Side-chain changes in a minibinder for a HeH/LEM domain-containing protein

The target is a HeH/LEM domain-containing protein from Lactobacillales.

Target sequence: MPKYTANITFKGLKENRIYEVGEEFEMTEDRAKELIANIKKDHGVTVVFTPVEEDTDPTEEVATEDEPIEEPDFTTYKVQELKDYLDSVDIEYDSKATKAELIKLAEG

Starting binder sequence: SRRMLYDILYRRAKRKPEKVIRIGKSTLYILRFKGRVIGIFVSDKDDSDVAYLMTEGETEEEVEEAIRALVESQ

The two are predicted to dock like this:
Amino acid sequence: MPKYTANITFKGLKENRIYEVGEEFEMTEDRAKELIANIKKDHGVTVVFTPVEEDTDPTEEVATEDEPIEEPDFTTYKVQELKDYLDSVDIEYDSKATKAELIKLAEG
Amino acid sequence: SRRMLYDILYRRAKRKPEKVIRIGKSTLYILRFKGRVIGIFVSDKDDSDVAYLMTEGETEEEVEEAIRALVESQ
């Protein structure tokens, strides 16, 4: 199966997957052509991803890189990052809130 | 997860963008996150194959020019 490198971060709706800039991914040639054509038609953007030229058999590379389930530990976020998240979802918090309090708010 | 973060930024961009720029048949939403400028580029079509394209940079101008460089001339 052909491989491609994403030149810009994008979310494919049919794949329900986010492709990060610089990420290599496999996609059938037919689907890649369709996706390229649709992005060009809808956004006017070209070169969203480019083929990786490889002289190898397709490897069974399971790209099911599962981020461990759902929202990761908010405990790994810094206080400022928690505040940024809460701001992005319009949840009010005390500016003097402790990290533990911010985490509880983020978890809901 | 990084996936959730991107979707959160996408929703925030549509709700409270710093700036909205029309480019071709699409709209570039600008917002700031963690001291960086984030550009979310969304098609006008409801049935688009891609939910958004996203890029980031240090300034609004850098992000806007990056998107314009990708867009074909009309």
């Amino acid at each position: 199966m052909p491989k491609y490198t994403a030149n810009i971060t994008f979310k494919g709706l049919k794949e329900n997957r986010i492709y990060e800039v610089g990420e290599e991914f496999e996609m059938t040639e037919d689907r890649a052509k369709e996706l390229i054509a649709n992005i060009k038609k809808d956004h006017g953007v070209t070169v969203v991803f480019t083929p990786v030229e490889e002289d190898t058999d397709p490897t069974e590379e399971v790209a099911t890189e599962d981020e461990p389930i759902e929202e990761p530990d908010f405990t790994t976020y810094k206080v400022q990052e928690l505040k940024d998240y809460l701001d992005s979802v319009d949840i009010e918090y005390d500016s003097k809130a402790t990290k533990a309090e911010l985490i509880k708010l983020a978890e809901g | 997860s990084r996936r959730m973060l991107y979707d959160i930024l996408y929703r925030r961009a549509k709700r409270k963008p710093e700036k909205v720029i029309r480019i071709g048949k699409s709209t570039l939403y600008i917002l700031r996150f963690k001291g960086r400028v984030i550009g979310i580029f969304v098609s006008d079509k409801d049935d688009s194959d891609v939910a958004y394209l996203m890029t980031e940079g240090e300034t609004e101008e850098e992000v806007e020019e990056a998107i314009r460089a990708l867009v074909e001339s009309q």

All structures and binding effects described here are predicted by computation, and none is measured in a laboratory.

Q: What happens with D49H and E72N, both in binder loops?

A: The modelled interface deteriorates, so the starting design remains the current lead. Binder Asp49 forms a salt bridge with target Arg31 and hydrogen bonds with target Asn38 and the Leu13 backbone. Histidine loses these, and the binder shifts. Position 72 has no stable contact, which makes the lost aspartate the likelier cause.

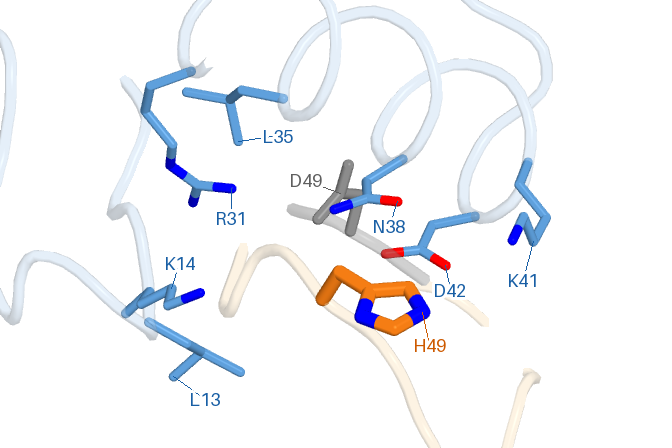
D49H near target Leu13, Arg31 and Asn38, with the old side chain gray, the new one orange and target residues blue. Dashes in these pictures mark polar contacts in a single prediction; some don't hold up in repeat predictions, and the text doesn't count them.

Q: How does the binder respond to K25E and E72M, also in loops?

A: Predicted binding is essentially unchanged, and neither change is kept. Binder Lys25 only grazes target Lys41 and Asp42, glutamate only grazes Asp42, and position 72 stays unengaged. Such marginal contact may explain why a charge reversal is tolerated.

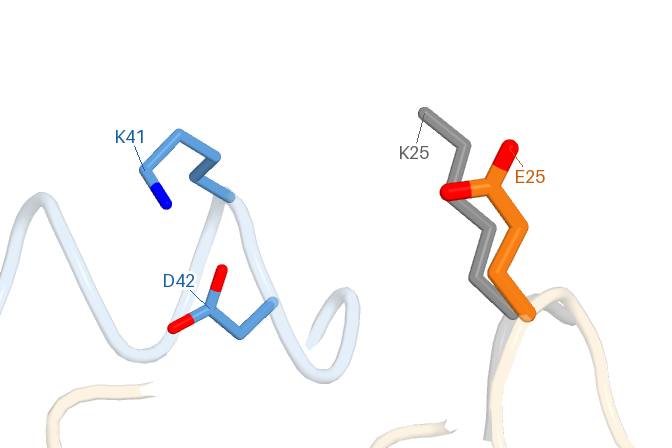
K25E beside target Lys41 and Asp42.

Q: What about F33N in the binder's second strand with A51W in its fourth?

A: The predicted effect is strongly negative. Binder Ala51 lies against target Lys11 and Leu13 and pairs with the Lys11 backbone, while binder Phe33 has no stable partner. Tryptophan may be too bulky for that pairing, but the variant cannot be placed reliably, so its contacts are unknown.

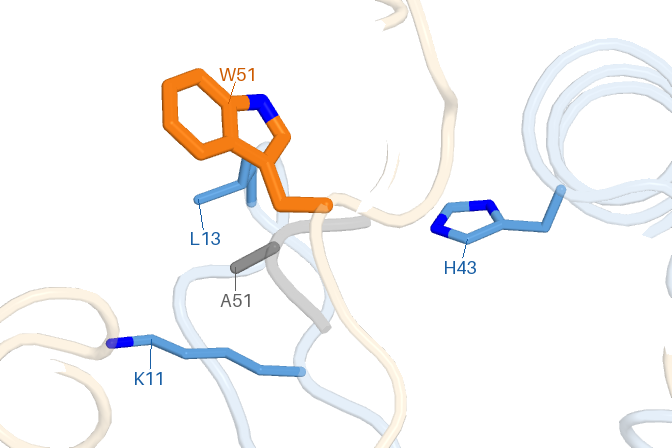
A51W laid onto the earlier design's pose, near target Lys11, Leu13 and His43.

Q: Suppose that strand takes A51T, with G57R in the following loop?

A: The modelled interface improves, and this variant becomes the current lead. Binder Thr51 preserves the backbone pairing with target Lys11, though it no longer rests on Leu13. Where glycine had no partner, binder Arg57 reaches an acidic stretch of the target, touching Glu65 and forming a salt bridge with Asp66. Binder Tyr6, Ile38 and Met54 also gain contact with target Ile69. The charge pairing plausibly helps, but neither change is tested alone.

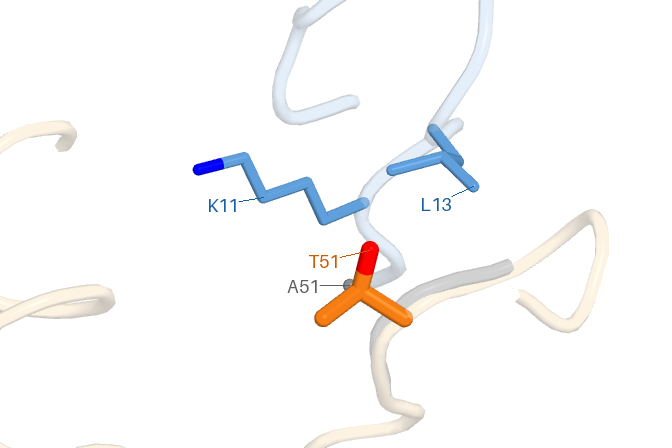
A51T near target Lys11 and Leu13, with the old binder laid onto the new pose.

Q: What do L5W in the binder's first helix and Y52W in its fourth strand do?

A: The predicted effect is neutral, and the current lead stands. Binder Leu5 touches target Pro72, and tryptophan adds Glu71 and Phe74. Binder Trp52 keeps the backbone bond to target Lys11 and spreads over Thr9, Phe10 and Ile18, while binder Met54 stops packing against Thr9. The contacts do not explain why the broader packing brings no gain.

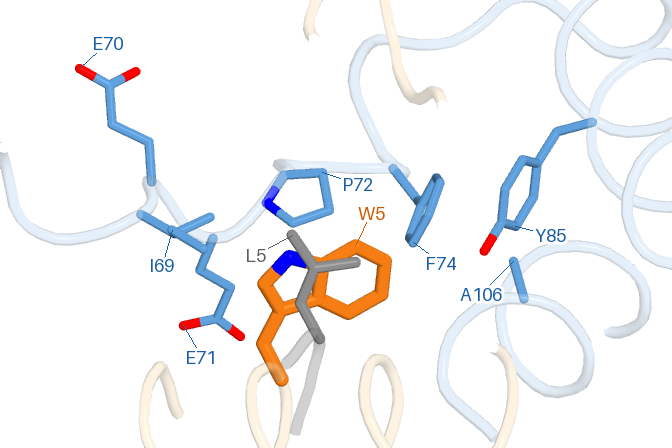
L5W among target Glu71, Pro72 and Phe74.

Q: And if L5W is paired with I8F, in the same helix?

A: This pair is predicted to strengthen binding, and both changes join the current lead. Binder Trp5 now lies against target Glu70, Glu71, Pro72 and Tyr85, with hydrogen bonds to Tyr85 and the Ile69 and Glu70 backbone. Binder Phe8 retains isoleucine's contact with target Tyr85 and adds Ser88. Since L5W brings no gain alongside Y52W, its value may depend on its neighbors, or Phe8 may supply the benefit.

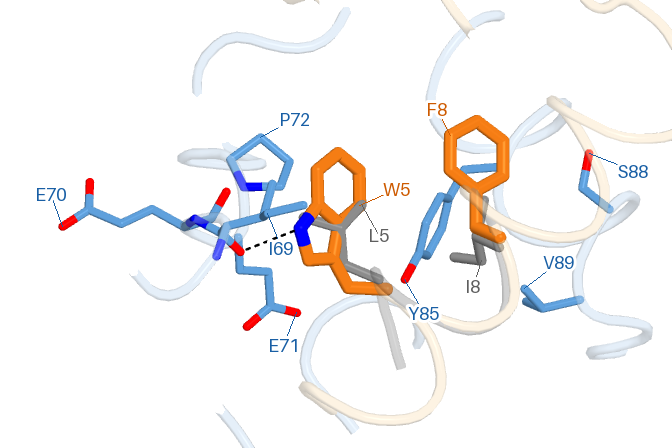
L5W and I8F with target Ile69, Glu70, Pro72, Tyr85 and Ser88.

Q: What follows from R57K in the loop and L70V in the binder's second helix?

A: Together they are predicted to weaken binding and are set aside. In the current lead, Arg57 forms salt bridges with target Glu65 and Asp66, whereas lysine holds only Asp66. Binder Val70 keeps leucine's contact with target Val45 and adds Val47. Elsewhere, binder Trp5 loses its bond to target Ile69. Either change could be responsible.

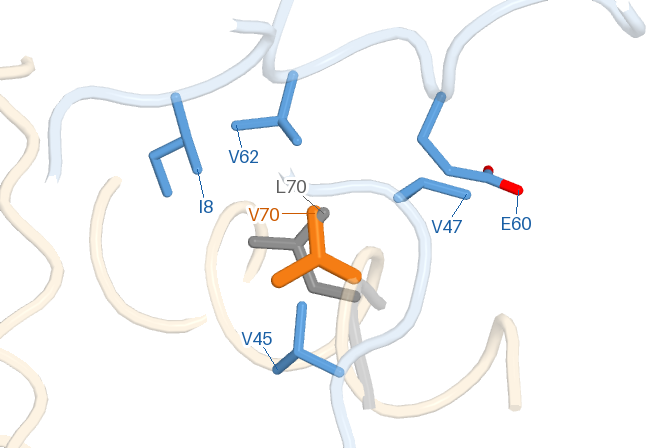
L70V near target Ile8, Val45 and Val47.

Q: How do Y6F in the first helix and Y52Q in the fourth strand fare?

A: The predicted effect is negative. Lacking tyrosine's hydroxyl, binder Phe6 loses the hydrogen bonds to target Glu20 and the Ile69 backbone, although much of the ring packing survives. Binder Gln52 still pairs with target Lys11 but gives up Ile18. Both losses plausibly matter.

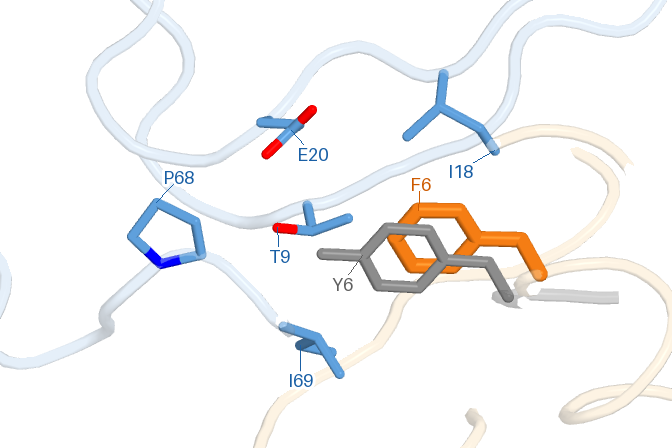
Y6F beside target Thr9, Ile18, Glu20 and Ile69.

Q: What if the binder's first helix takes L9P and its second takes L70R?

A: The modelled interface deteriorates sharply, leaving no trustworthy bound arrangement. In the current lead, Leu9 rests on target Ile69 and Leu70 on target Val45. Proline tends to disrupt helices, and arginine would bring charge to a nonpolar contact, so either could account for the result.

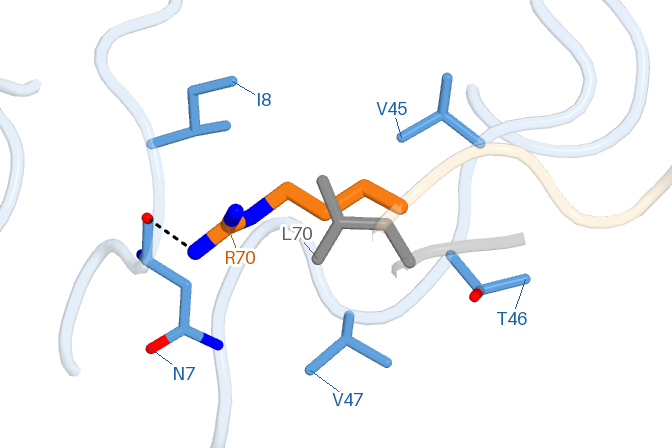
L70R near target Ile8, Val45 and Val47.

Q: What comes of L70D together with R36H in the third strand?

A: This variant is predicted to impair binding severely. Binder Arg36 donates a hydrogen bond to the backbone of target Glu70, while the shorter histidine finds no lasting partner. Binder Asp70 still touches target Val45, but a carboxylate probably suits that nonpolar side chain poorly. The two costs cannot be separated.

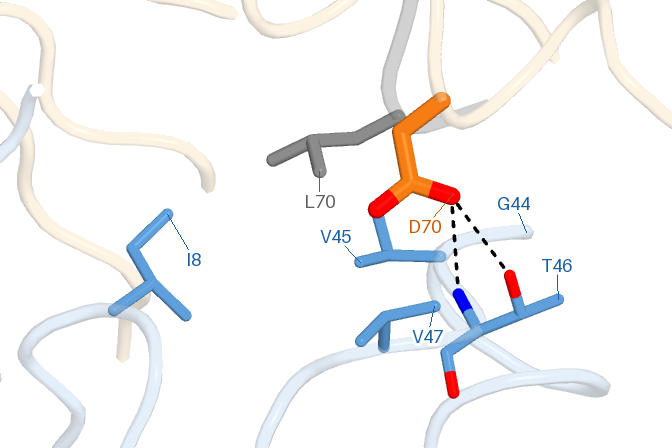
L70D with target Ile8, Val45 and Val47.

Q: How does R57K behave alongside F33M in the second strand?

A: The modelled interface deteriorates. Binder position 33 only brushes target Tyr77 with either side chain, while binder Lys57 again keeps target Asp66 and loses Glu65. Both lysine variants fall behind, suggesting that arginine's broader charged group suits this acidic stretch, though contacts also shift at the binder's N-terminus.

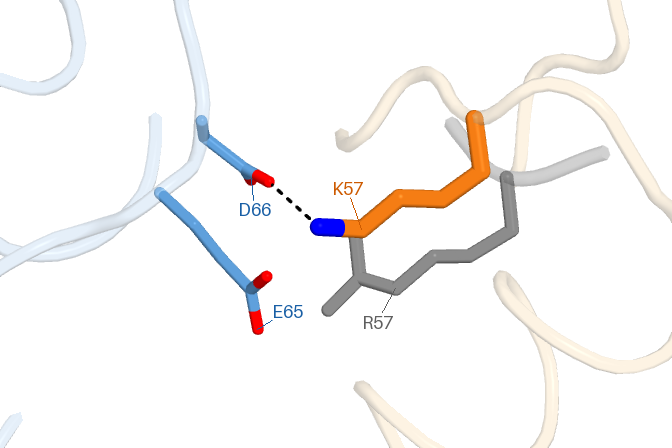
R57K beside target Glu65 and Asp66.

Q: What is the effect of Y52W combined with D7E in the first helix?

A: The predicted effect is positive, and the current lead takes both changes. Binder position 7 trades a salt bridge with target Lys11 for packing against Val89. Binder Trp52 retains tyrosine's contacts with target Lys11 and Ile18 and extends over Thr9 and Phe10. Binder Arg2 also gains a salt bridge with target Glu70. The larger ring may help, but its earlier neutral result with L5W suggests that context matters.

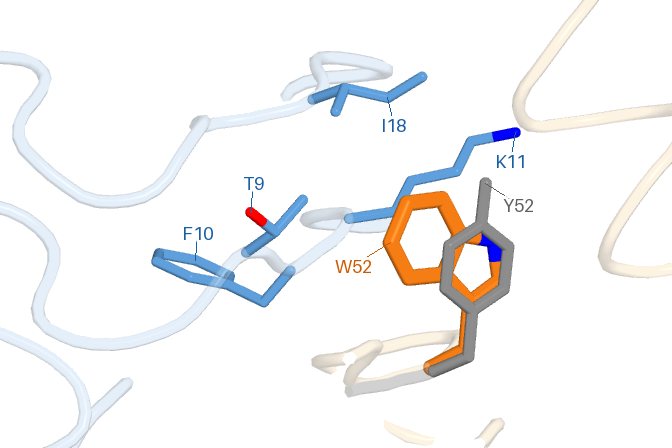
Y52W against target Thr9, Phe10, Lys11 and Ile18.

Q: Where do I38A in the third strand and V71L near the binder's C-terminus take the design?

A: They are predicted to weaken binding. Binder Ile38 leans on target Ile69, a contact that alanine loses, and the bond from binder Trp5 to that residue's backbone also disappears. Binder Leu71 settles against target Val45, which valine only skims, but this apparently does not compensate.

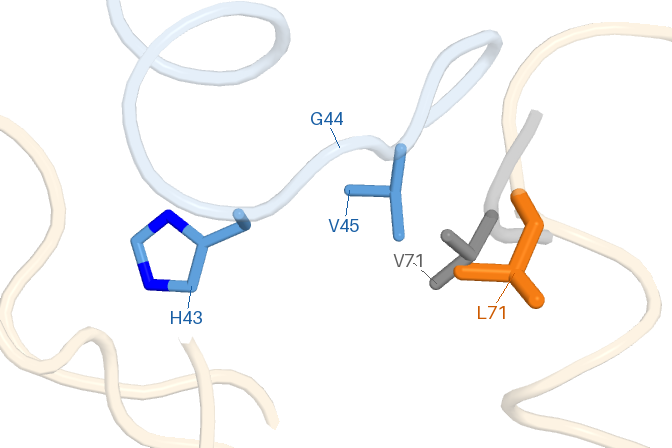
V71L near target His43, Gly44 and Val45.

Q: What about Y6H in the first helix with K25Y in a loop?

A: The modelled interface is about as good as before, and the current lead stays. Binder His6 keeps packing against target Ile18 and Glu20 but loses tyrosine's hydrogen bonds and its contacts with Thr9 and Ile69. Binder Tyr25 hardly reaches target Asp42. The contacts do not explain this tolerance, which cautions against blaming the Y6F variant's result on the hydroxyl alone.

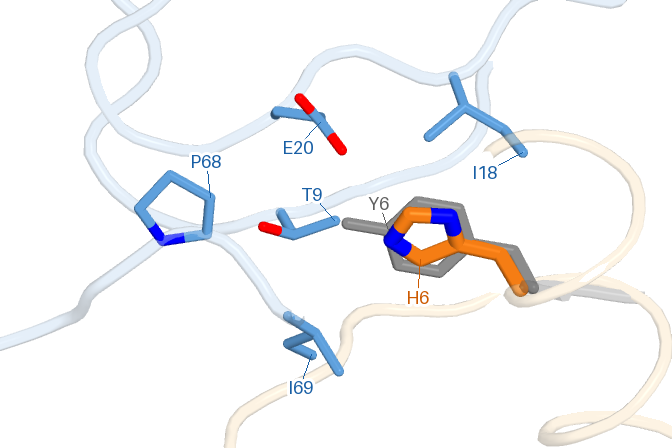
Y6H among target Thr9, Ile18, Glu20 and Ile69.

Q: What results from D49L in a binder loop and E56Y in the fourth strand?

A: Binding is predicted to weaken greatly, and the variant has no dependable placement. Leucine cannot reproduce binder Asp49's salt bridge with target Arg31 or its side-chain hydrogen bond to Asn38, an explanation that also fits D49H. However, binder Glu56 touches target Ile69, so its replacement may contribute.

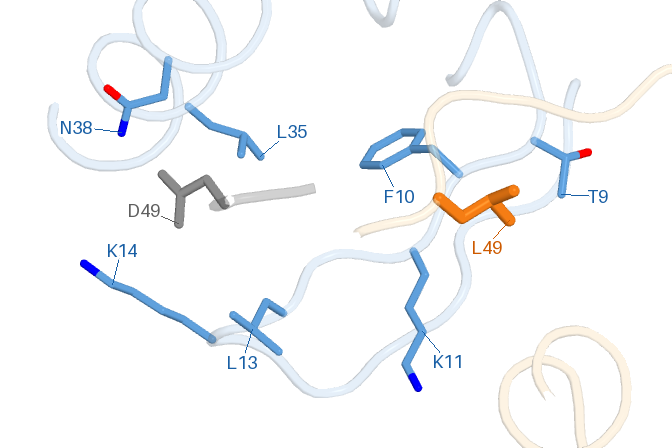
D49L laid onto the earlier design's pose, near target Leu13, Leu35 and Asn38.

Q: How does the binder fare with R36Y in the third strand and the reversion W52Y?

A: The predicted effect is strongly negative. Binder Tyr36 preserves the hydrogen bond to the target Glu70 backbone but removes a positive charge near an acidic stretch. Binder Tyr52 holds target Lys11 while losing Thr9, Phe10 and Ile18, and binder Arg2 loses its salt bridge with target Glu70. Both reduced packing and altered charge may contribute.

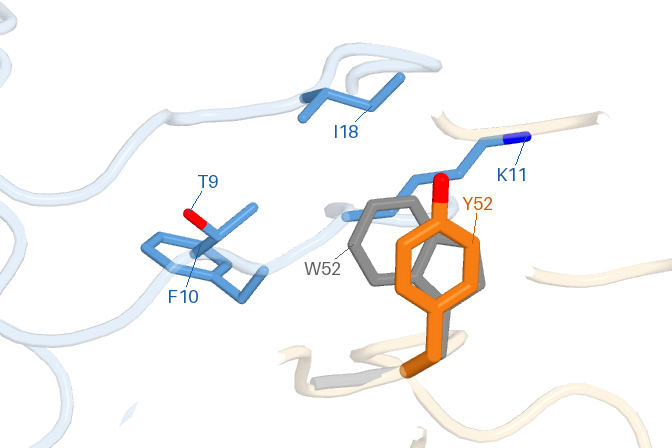
W52Y beside target Thr9, Phe10, Lys11 and Ile18.

The best design overall carries L5W, D7E, I8F, A51T, Y52W and G57R. Together these are predicted to improve binding greatly over the start, and the interface is modelled with confidence.

Final binder sequence: SRRMWYEFLYRRAKRKPEKVIRIGKSTLYILRFKGRVIGIFVSDKDDSDVTWLMTERETEEEVEEAIRALVESQ

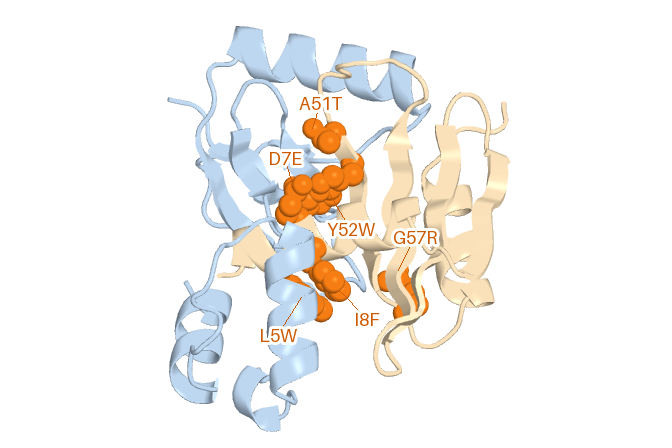
The whole final complex, with the target pale blue, the binder pale orange and side chains that differ from the start as orange spheres.

The predictions favor a binder whose fourth strand pairs with the target backbone at Thr9 and Lys11, with a compact residue such as threonine at binder position 51 and, in the final setting, tryptophan at 52. Just before that strand, they favor Asp49 facing target Arg31 and Asn38. In the first helix, the aromatic pair Trp5 and Phe8 covers the target around Pro72 and Tyr85. Nonpolar binder Ile38 and Leu70 suit target Ile69 and Val45, respectively, while binder Arg36 and Arg57 suit the target's acidic stretch from Glu65 to Glu71.

Because the changes come in pairs, the warnings are inferences. The predictions disfavor replacing binder Asp49 or either of those arginines, a bulky ring at 51, glutamine at 52, alanine at 38, charge at 70 and proline within the first helix.